The target is CopZ, a copper chaperone from Bacillota. Its site is a stretch of helix with a loop on either side, and the binder is a 126-residue nanobody.

Target sequence: MKETTIKVQGMTCQHCVKAVSGALIKLPGVKDAQVNLEKGEVTVSYHDGLVNVQAMKDAIEGQGYDLG

Starting nanobody: QVQLQESGGGLVQAGGSLRLSCAASGRIDSYKLAGWYRQAPGKEREFVATILGQYYTTYADSVKGRFTISRDNAKNTVYLQMNSLKPEDTAVYYCAAGRRRRGGGNYEGESYFDYWGQGTQVTVSS

Modelled complex:
């Protein structure tokens, strides 16, 4: 079980939080996704044999948010 | 500008497989969104699959479980692996490229795509 933190631009409300965390939780191998709105970050707990960080990044971008 | 060229089409028996390729060239690198559409004779062009980045994919219900979109960024190429082909899959298949838009989505609409290939014919015989 591993953890990574991804910077996400443009999250401004709880709807954004649910969109980002919901997209990540749907990925096979993701255990948890916690958004920190003040820092503009999401911390993801995951099984590295089942999902990789690029898949998480693609899912976040798919919700309409830029990374970094 | 981006130039797209499809290849890999042809005639195949029902139940068979075919892999389409879409090579991109021209202006660099800013289209993270790619997709495949198809048009059968006498019908409107319809959505088949899209990919954003490497892993964010969406499929039409009619092809789920049978078709897989993928991309190889090192080769600047998008693929459509088509398995368990049916006569109903007979169409001209078009590759498309575009950029992610704010607001997100599952990217099924043609308006997301700025560049289109000329198409490759896939014919599935019974």
């Amino acid at each position: 079980m591993k953890e990574t933190t991804i910077k996400v631009q443009g999250m401004t409300c709880q709807h954004c939080v649910k969109a980002v965390s919901g997209a990540l939780i749907k990925l096979p191998g993701v255990k948890d996704a916690q958004v920190n709105l003040e820092k503009g970050e999401v911390t993801v707990s995951y099984h590295d044999g089942l999902v990789n960080v690029q898949a998480m990044k693609d899912a976040i971008e798919g919700q309409g948010y830029d990374l970094g | 500008q981006v130039q797209l060229q499809e290849s890999g089409g042809g005639l195949v028996q029902a139940g068979g497989s075919l892999r389409l390729s879409c090579a991109a060239s021209g202006r660099i690198d800013s289209y993270k969104l790619a997709g495949w559409y198809r048009q059968a004779p006498g019908k409107e062009r319809e959505f088949v699959a899209t990919i954003l980045g490497q892993y964010y994919t969406t499929y039409a219900d009619s092809v789920k479980g049978r078709f897989t979109i993928s991309r190889d960024n090192a080769k600047n190429t998008v693929y459509l692996q088509m398995n368990s082909l049916k006569p109903e899959d007979t169409a001209v298949y078009y590759c498309a490229a575009g950029r992610r838009r704010r607001g997100g989505g599952n990217y099924e609409g043609e308006s997301y795509f700025d560049y289109w290939g000329q198409g490759t014919q896939v014919t599935v015989s019974s």

Every structure and outcome here comes from computational prediction, not from measurement. Residues are numbered sequentially along each chain, not by an antibody scheme. On the target, the helix presents Q54, A55, D58, A59, E61, G62 and Q63, while the loops supply N52, G64, Y65 and D66. Each round makes a substitution in the baseline, the best design so far, and is judged against it.

Problem: The binder's Y56, in CDR2, rests against D58, A59 and G62 of the target helix. If Y56T is introduced, what happens to binding?

Solution: Predicted binding decreases, so the starting design remains the baseline. The variant has no reliable placement on the target. Threonine is probably too short to cover the helix surface that lies under the tyrosine ring.

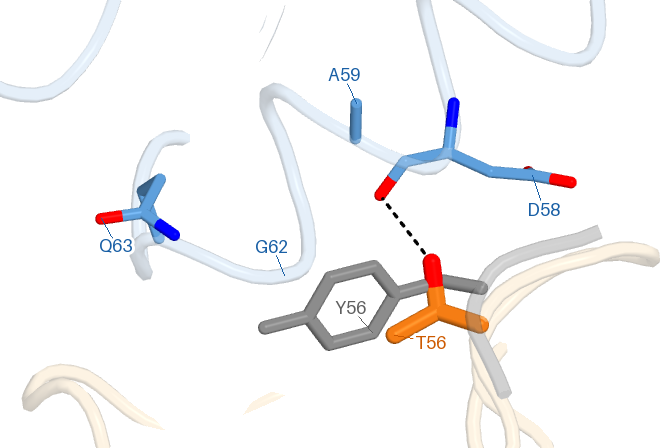
Y56T is shown with the old side chain in gray, the new one in orange, and target D58, A59, G62 and Q63 in blue. Each close-up shows one of several predicted models, with close polar atoms joined by dashes; the discussion ignores those that don't recur across predictions.

Problem: The binder's G53, in CDR2, only grazes target D58. Is G53E an improvement or a regression over the baseline?

Solution: A predicted regression, and G53 stays. The modelled complex is too uncertain to give contacts. Glutamate adds bulk and negative charge near the acidic D58, so crowding or repulsion may be responsible.

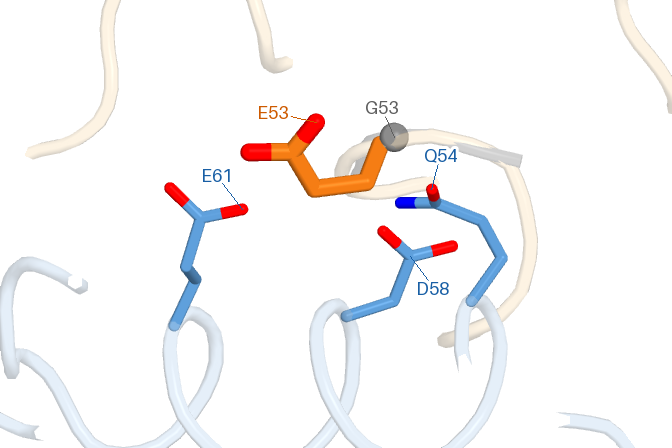
G53E is laid onto the baseline's pose, beside target Q54, D58 and E61.

Problem: The binder's Y107, in CDR3, lightly brushes target E61 and G62. If Y107W were made, would binding suffer?

Solution: No, it is expected to hold steady, and the baseline is unchanged. Tryptophan lies against target G62 and hydrogen-bonds to its backbone, while the binder's G103 and G104 gain backbone hydrogen bonds with target G64. These added contacts do not explain the level result.

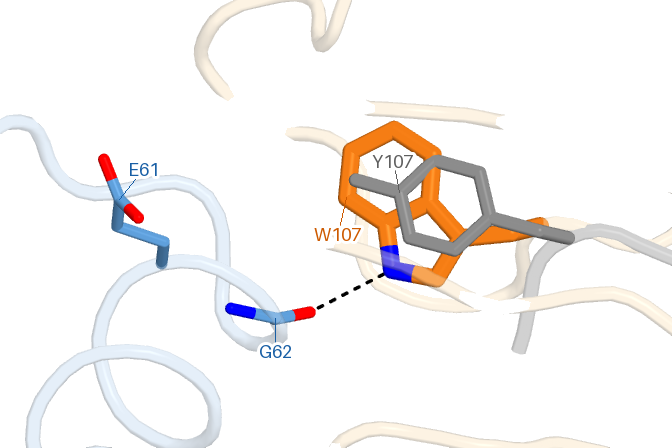
Y107W appears with target E61 and G62.

Problem: The binder's R100, in CDR3, lies against target E61 and G64, hydrogen-bonds to the G64 backbone and forms a salt bridge with D66. Does R100F give the target a stronger partner?

Solution: No, a weaker one by prediction, so it is set aside. No dependable binding arrangement emerges. Phenylalanine's side chain can form neither the salt bridge nor the hydrogen bond, which probably leaves this polar loop without a suitable partner.

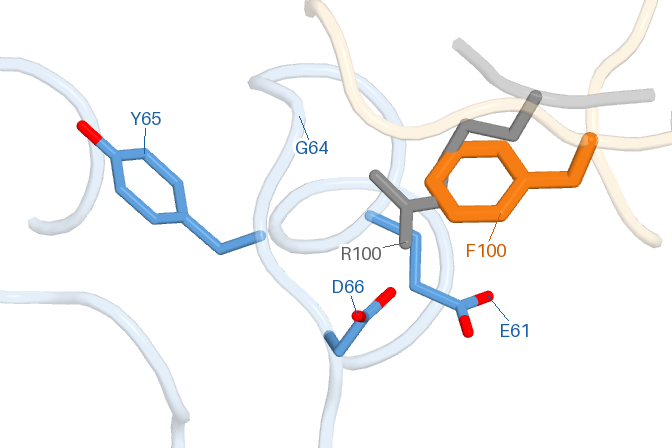
R100F is seen among target E61, G64, Y65 and D66.

Problem: The binder's Y56 covers target D58, A59 and G62. Would Y56R tighten or loosen the grip on the target?

Solution: Loosen it, the prediction says, and Y56 is retained. The variant cannot be placed with confidence. Although arginine could in principle pair with D58, its flexible chain seems a poor replacement for a flat ring over the small A59 and G62.

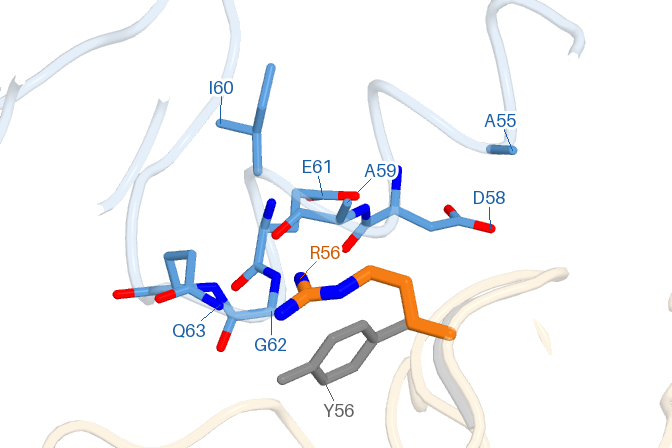
Y56R is superimposed on the baseline's pose, with target A55 and D58 through Q63.

Problem: The binder's G105, in CDR3, makes only glancing contact with target G62. Would G105A make the binder better?

Solution: Probably not; predicted binding looks unchanged, and the baseline stands. Alanine meets target Q63. Elsewhere, the binder's G103 gains a backbone hydrogen bond with target G64, and its Y107 settles against G62. An added methyl group may bury too little surface to matter.

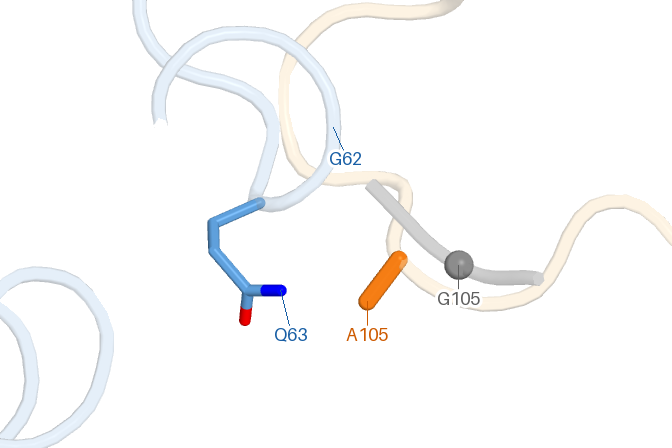
G105A is drawn beside target G62 and Q63.

Problem: Suppose the same glycine, just within reach of target G62, is replaced through G105P. What happens to binding?

Solution: Computed binding stays put, so proline is not adopted. It rests on target Q63, and the binder's Y107 rests on G62. The binder's R100 gains a salt bridge with target E61 but loses its hydrogen bond to the G64 backbone, so gains and losses may cancel.

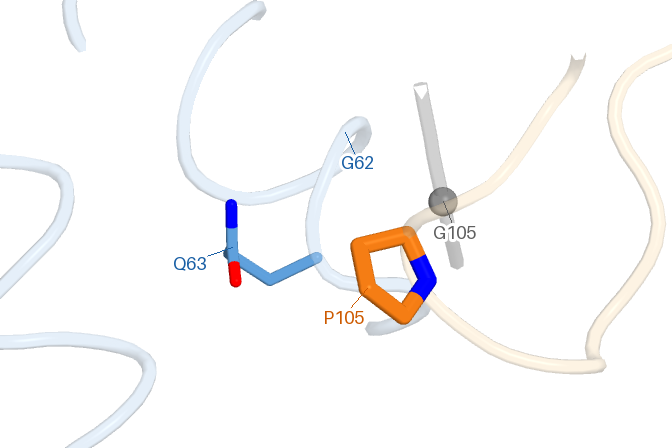
G105P is shown next to target G62 and Q63.

Problem: The binder's G104, in CDR3, skims target G62, Q63 and G64. In terms of binding, is G104V an improvement or a regression?

Solution: A predicted improvement, and G104V enters the baseline. Valine itself only skims target E61 through G64, but its neighbours' contacts change. The binder's R102 now lies against target D66, its G103 forms a backbone hydrogen bond with G64, and its R100 trades the G64 hydrogen bond for a salt bridge with E61. Valine allows fewer backbone shapes than glycine and may steady the loop. Similar shifts accompany the level results at position 105, however, so contacts alone do not explain the gain.

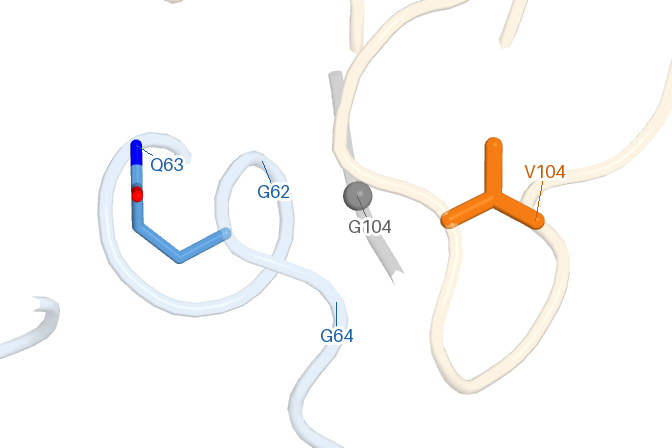
G104V appears alongside target G62, Q63 and G64.

Problem: The binder's R100 now presses against target E61 and D66, forms salt bridges with both and hydrogen-bonds to the Y65 backbone. If R100Y were made, would binding suffer?

Solution: No, binding is predicted to improve, and the baseline becomes R100Y/G104V. Tyrosine lies against target E61 and G64, and hydrogen-bonds to the backbones of G64, Y65 and D66 and to the D66 side chain. A positive charge thus appears dispensable here. The contrast with phenylalanine suggests that the hydroxyl matters, although that variant also lacks G104V.

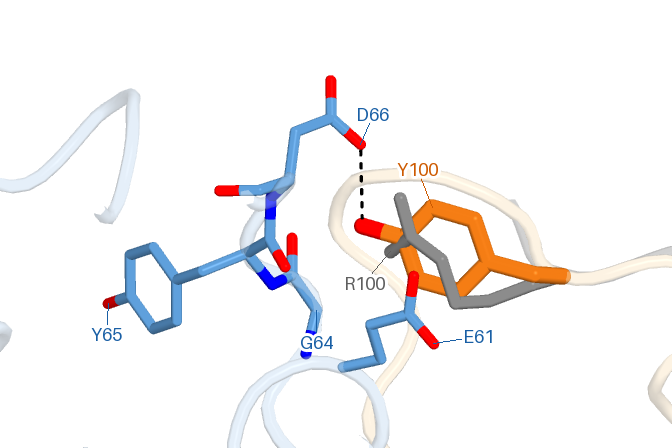
R100Y is drawn with target E61, G64, Y65 and D66.

Problem: The binder's V104 has only faint contact with target E61 through G64. Does V104Y give the target a stronger partner than the baseline?

Solution: No, a far weaker one in the prediction, so valine stays. There is no trustworthy pose from which to read contacts. The position may have room for a compact, branched side chain but not for a large ring.

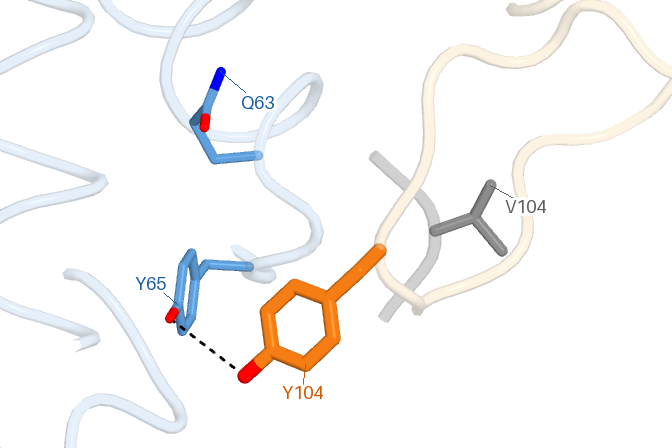
V104Y is seen near target Q63 and Y65.

Problem: The binder's Y55, in CDR2, sits against target N52, Q54 and A55, with a hydrogen bond to N52 and another from its own backbone to D58. Would Y55H tighten or loosen the grip?

Solution: It is predicted to loosen it greatly, and Y55 is kept. The variant's position on the target is uncertain. Histidine is shorter than tyrosine and probably cannot cover the same patch while reaching N52.

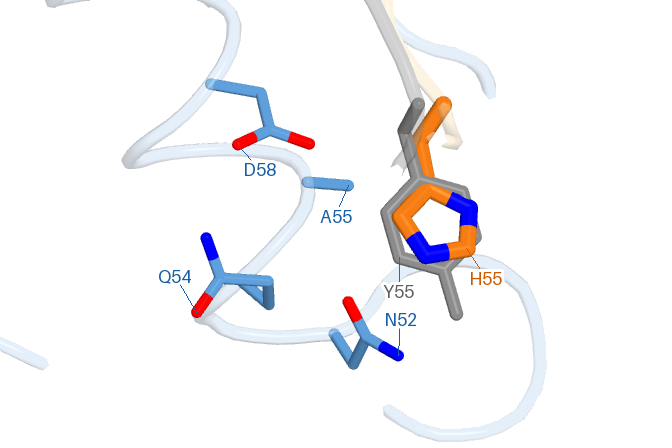
Y55H is shown with target N52, Q54, A55 and D58.

Problem: The binder's K32, in CDR1, forms a salt bridge with target E61. Would K32N make the binder better?

Solution: Probably not; modelled binding looks far worse, and K32 remains. No convincing complex is predicted. Asparagine is short and neutral, so the likely cost is the loss of a charged partner for E61.

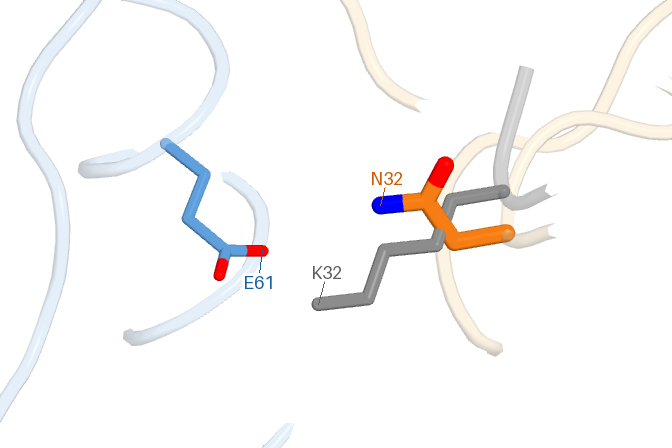
K32N appears with target E61.

Problem: The binder's Y100 leans on target E61 and G64 and hydrogen-bonds along the loop from G64 to D66. With Y100H, what happens to binding?

Solution: Predicted binding decreases sharply, so the baseline keeps tyrosine. Histidine's contacts cannot be assigned reliably. It can form hydrogen bonds, but probably lacks the reach that lets tyrosine or arginine engage this loop.

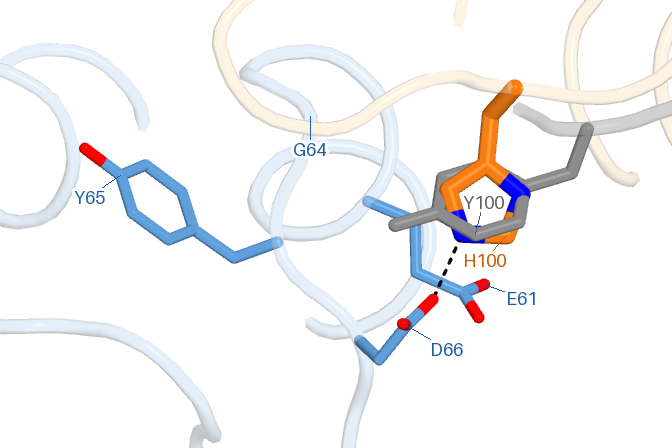
Y100H is drawn among target E61, G64, Y65 and D66.

Problem: The binder's Y56 still covers target D58, A59 and G62, and in this baseline also hydrogen-bonds to Q63. Is Y56S an improvement or a regression?

Solution: A large predicted regression, and Y56 stays. The variant finds no well-defined placement. Serine, like threonine, offers a hydroxyl without a ring, and together with the arginine result this points to the broad aromatic face as the useful feature.

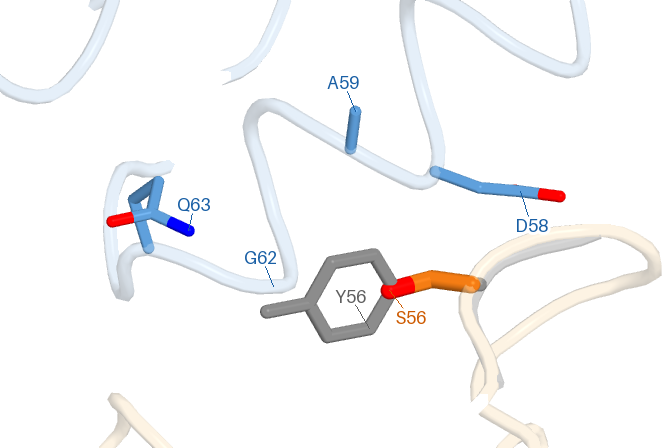
Y56S is overlaid on the baseline's pose, with target D58, A59, G62 and Q63.

Problem: The binder's R102, in CDR3, lies against target D66 and forms a salt bridge with it. If R102S were made, would binding suffer?

Solution: No, it is expected to improve, making R100Y/R102S/G104V the baseline. Serine hydrogen-bonds to D66, while the binder's Y100 loses its packing against target G64. A short polar side chain may satisfy D66 at less cost than holding a long, flexible arginine in place.

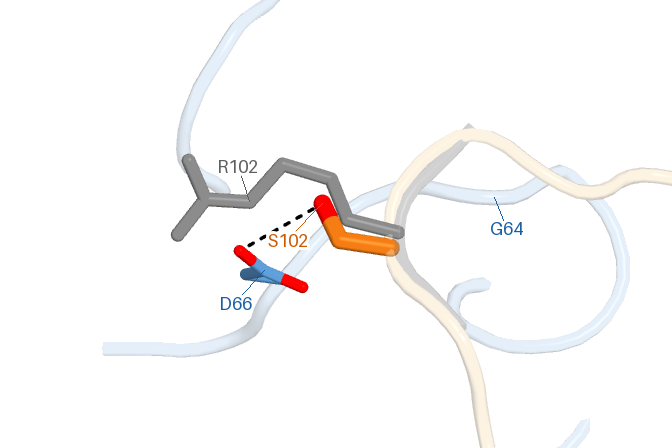
R102S is seen beside target G64 and D66.

Problem: The binder's G105 now brushes target G62, Q63 and G64. Would G105T make the binder better?

Solution: Probably, yes: predicted binding improves, and G105T is carried forward. Threonine rests against target Q63. Alanine and proline do so too without a gain, so that contact is not a sufficient explanation. Threonine's branched, polar side chain may suit the glutamine better, or the intervening changes to CDR3 may make the difference.

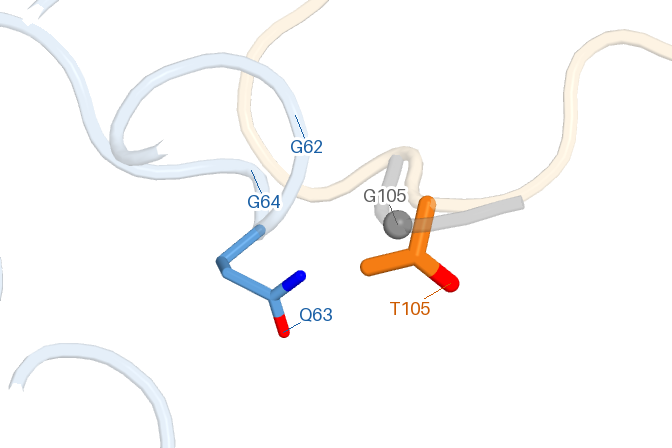
G105T is shown with target G62, Q63 and G64.

The best design overall is R100Y/R102S/G104V/G105T, with all its substitutions in CDR3. It is predicted to bind far better than the start, and its interface is modelled with confidence.

Final nanobody: QVQLQESGGGLVQAGGSLRLSCAASGRIDSYKLAGWYRQAPGKEREFVATILGQYYTTYADSVKGRFTISRDNAKNTVYLQMNSLKPEDTAVYYCAAGRYRSGVTNYEGESYFDYWGQGTQVTVSS

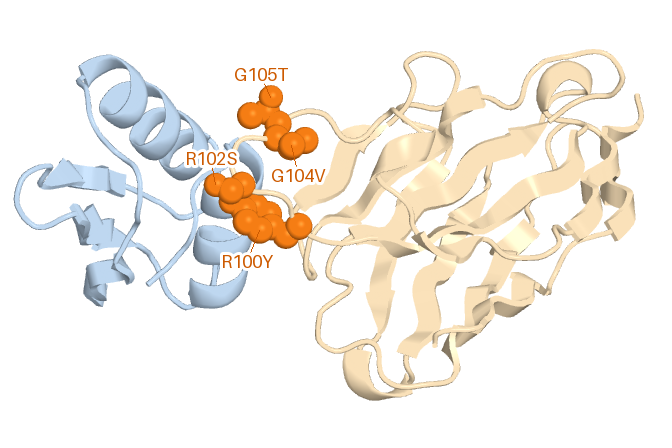
The whole final complex shows the target in pale blue and the binder in pale orange, with the side chains of R100Y/R102S/G104V/G105T as orange spheres.

Along the target's helix, the predictions favor aromatic cover and a partner for the acidic E61. The binder's Y55 spans target N52, Q54 and A55, and its Y56 covers D58, A59 and G62. Its K32 supplies a positive charge to target E61, with L52 packed against the same residue, while the backbones of the binder's Q54 and Y55 hydrogen-bond to target D58.

At the target's G64 to D66 loop, they favor well-placed hydrogen bonds over added positive charge: a long, polar ring at binder position 100, as in tyrosine, and a small hydroxyl side chain at 102, as in serine. Compact, branched valine and threonine suit positions 104 and 105, beside the backbone hydrogen bond from the binder's G103 to target G64.

The predictions argue against removing the binder's charge at 32, putting an acid at 53, shortening the ring at 55, giving up the ring at 56, using phenylalanine or histidine at 100, or placing a bulky ring at 104.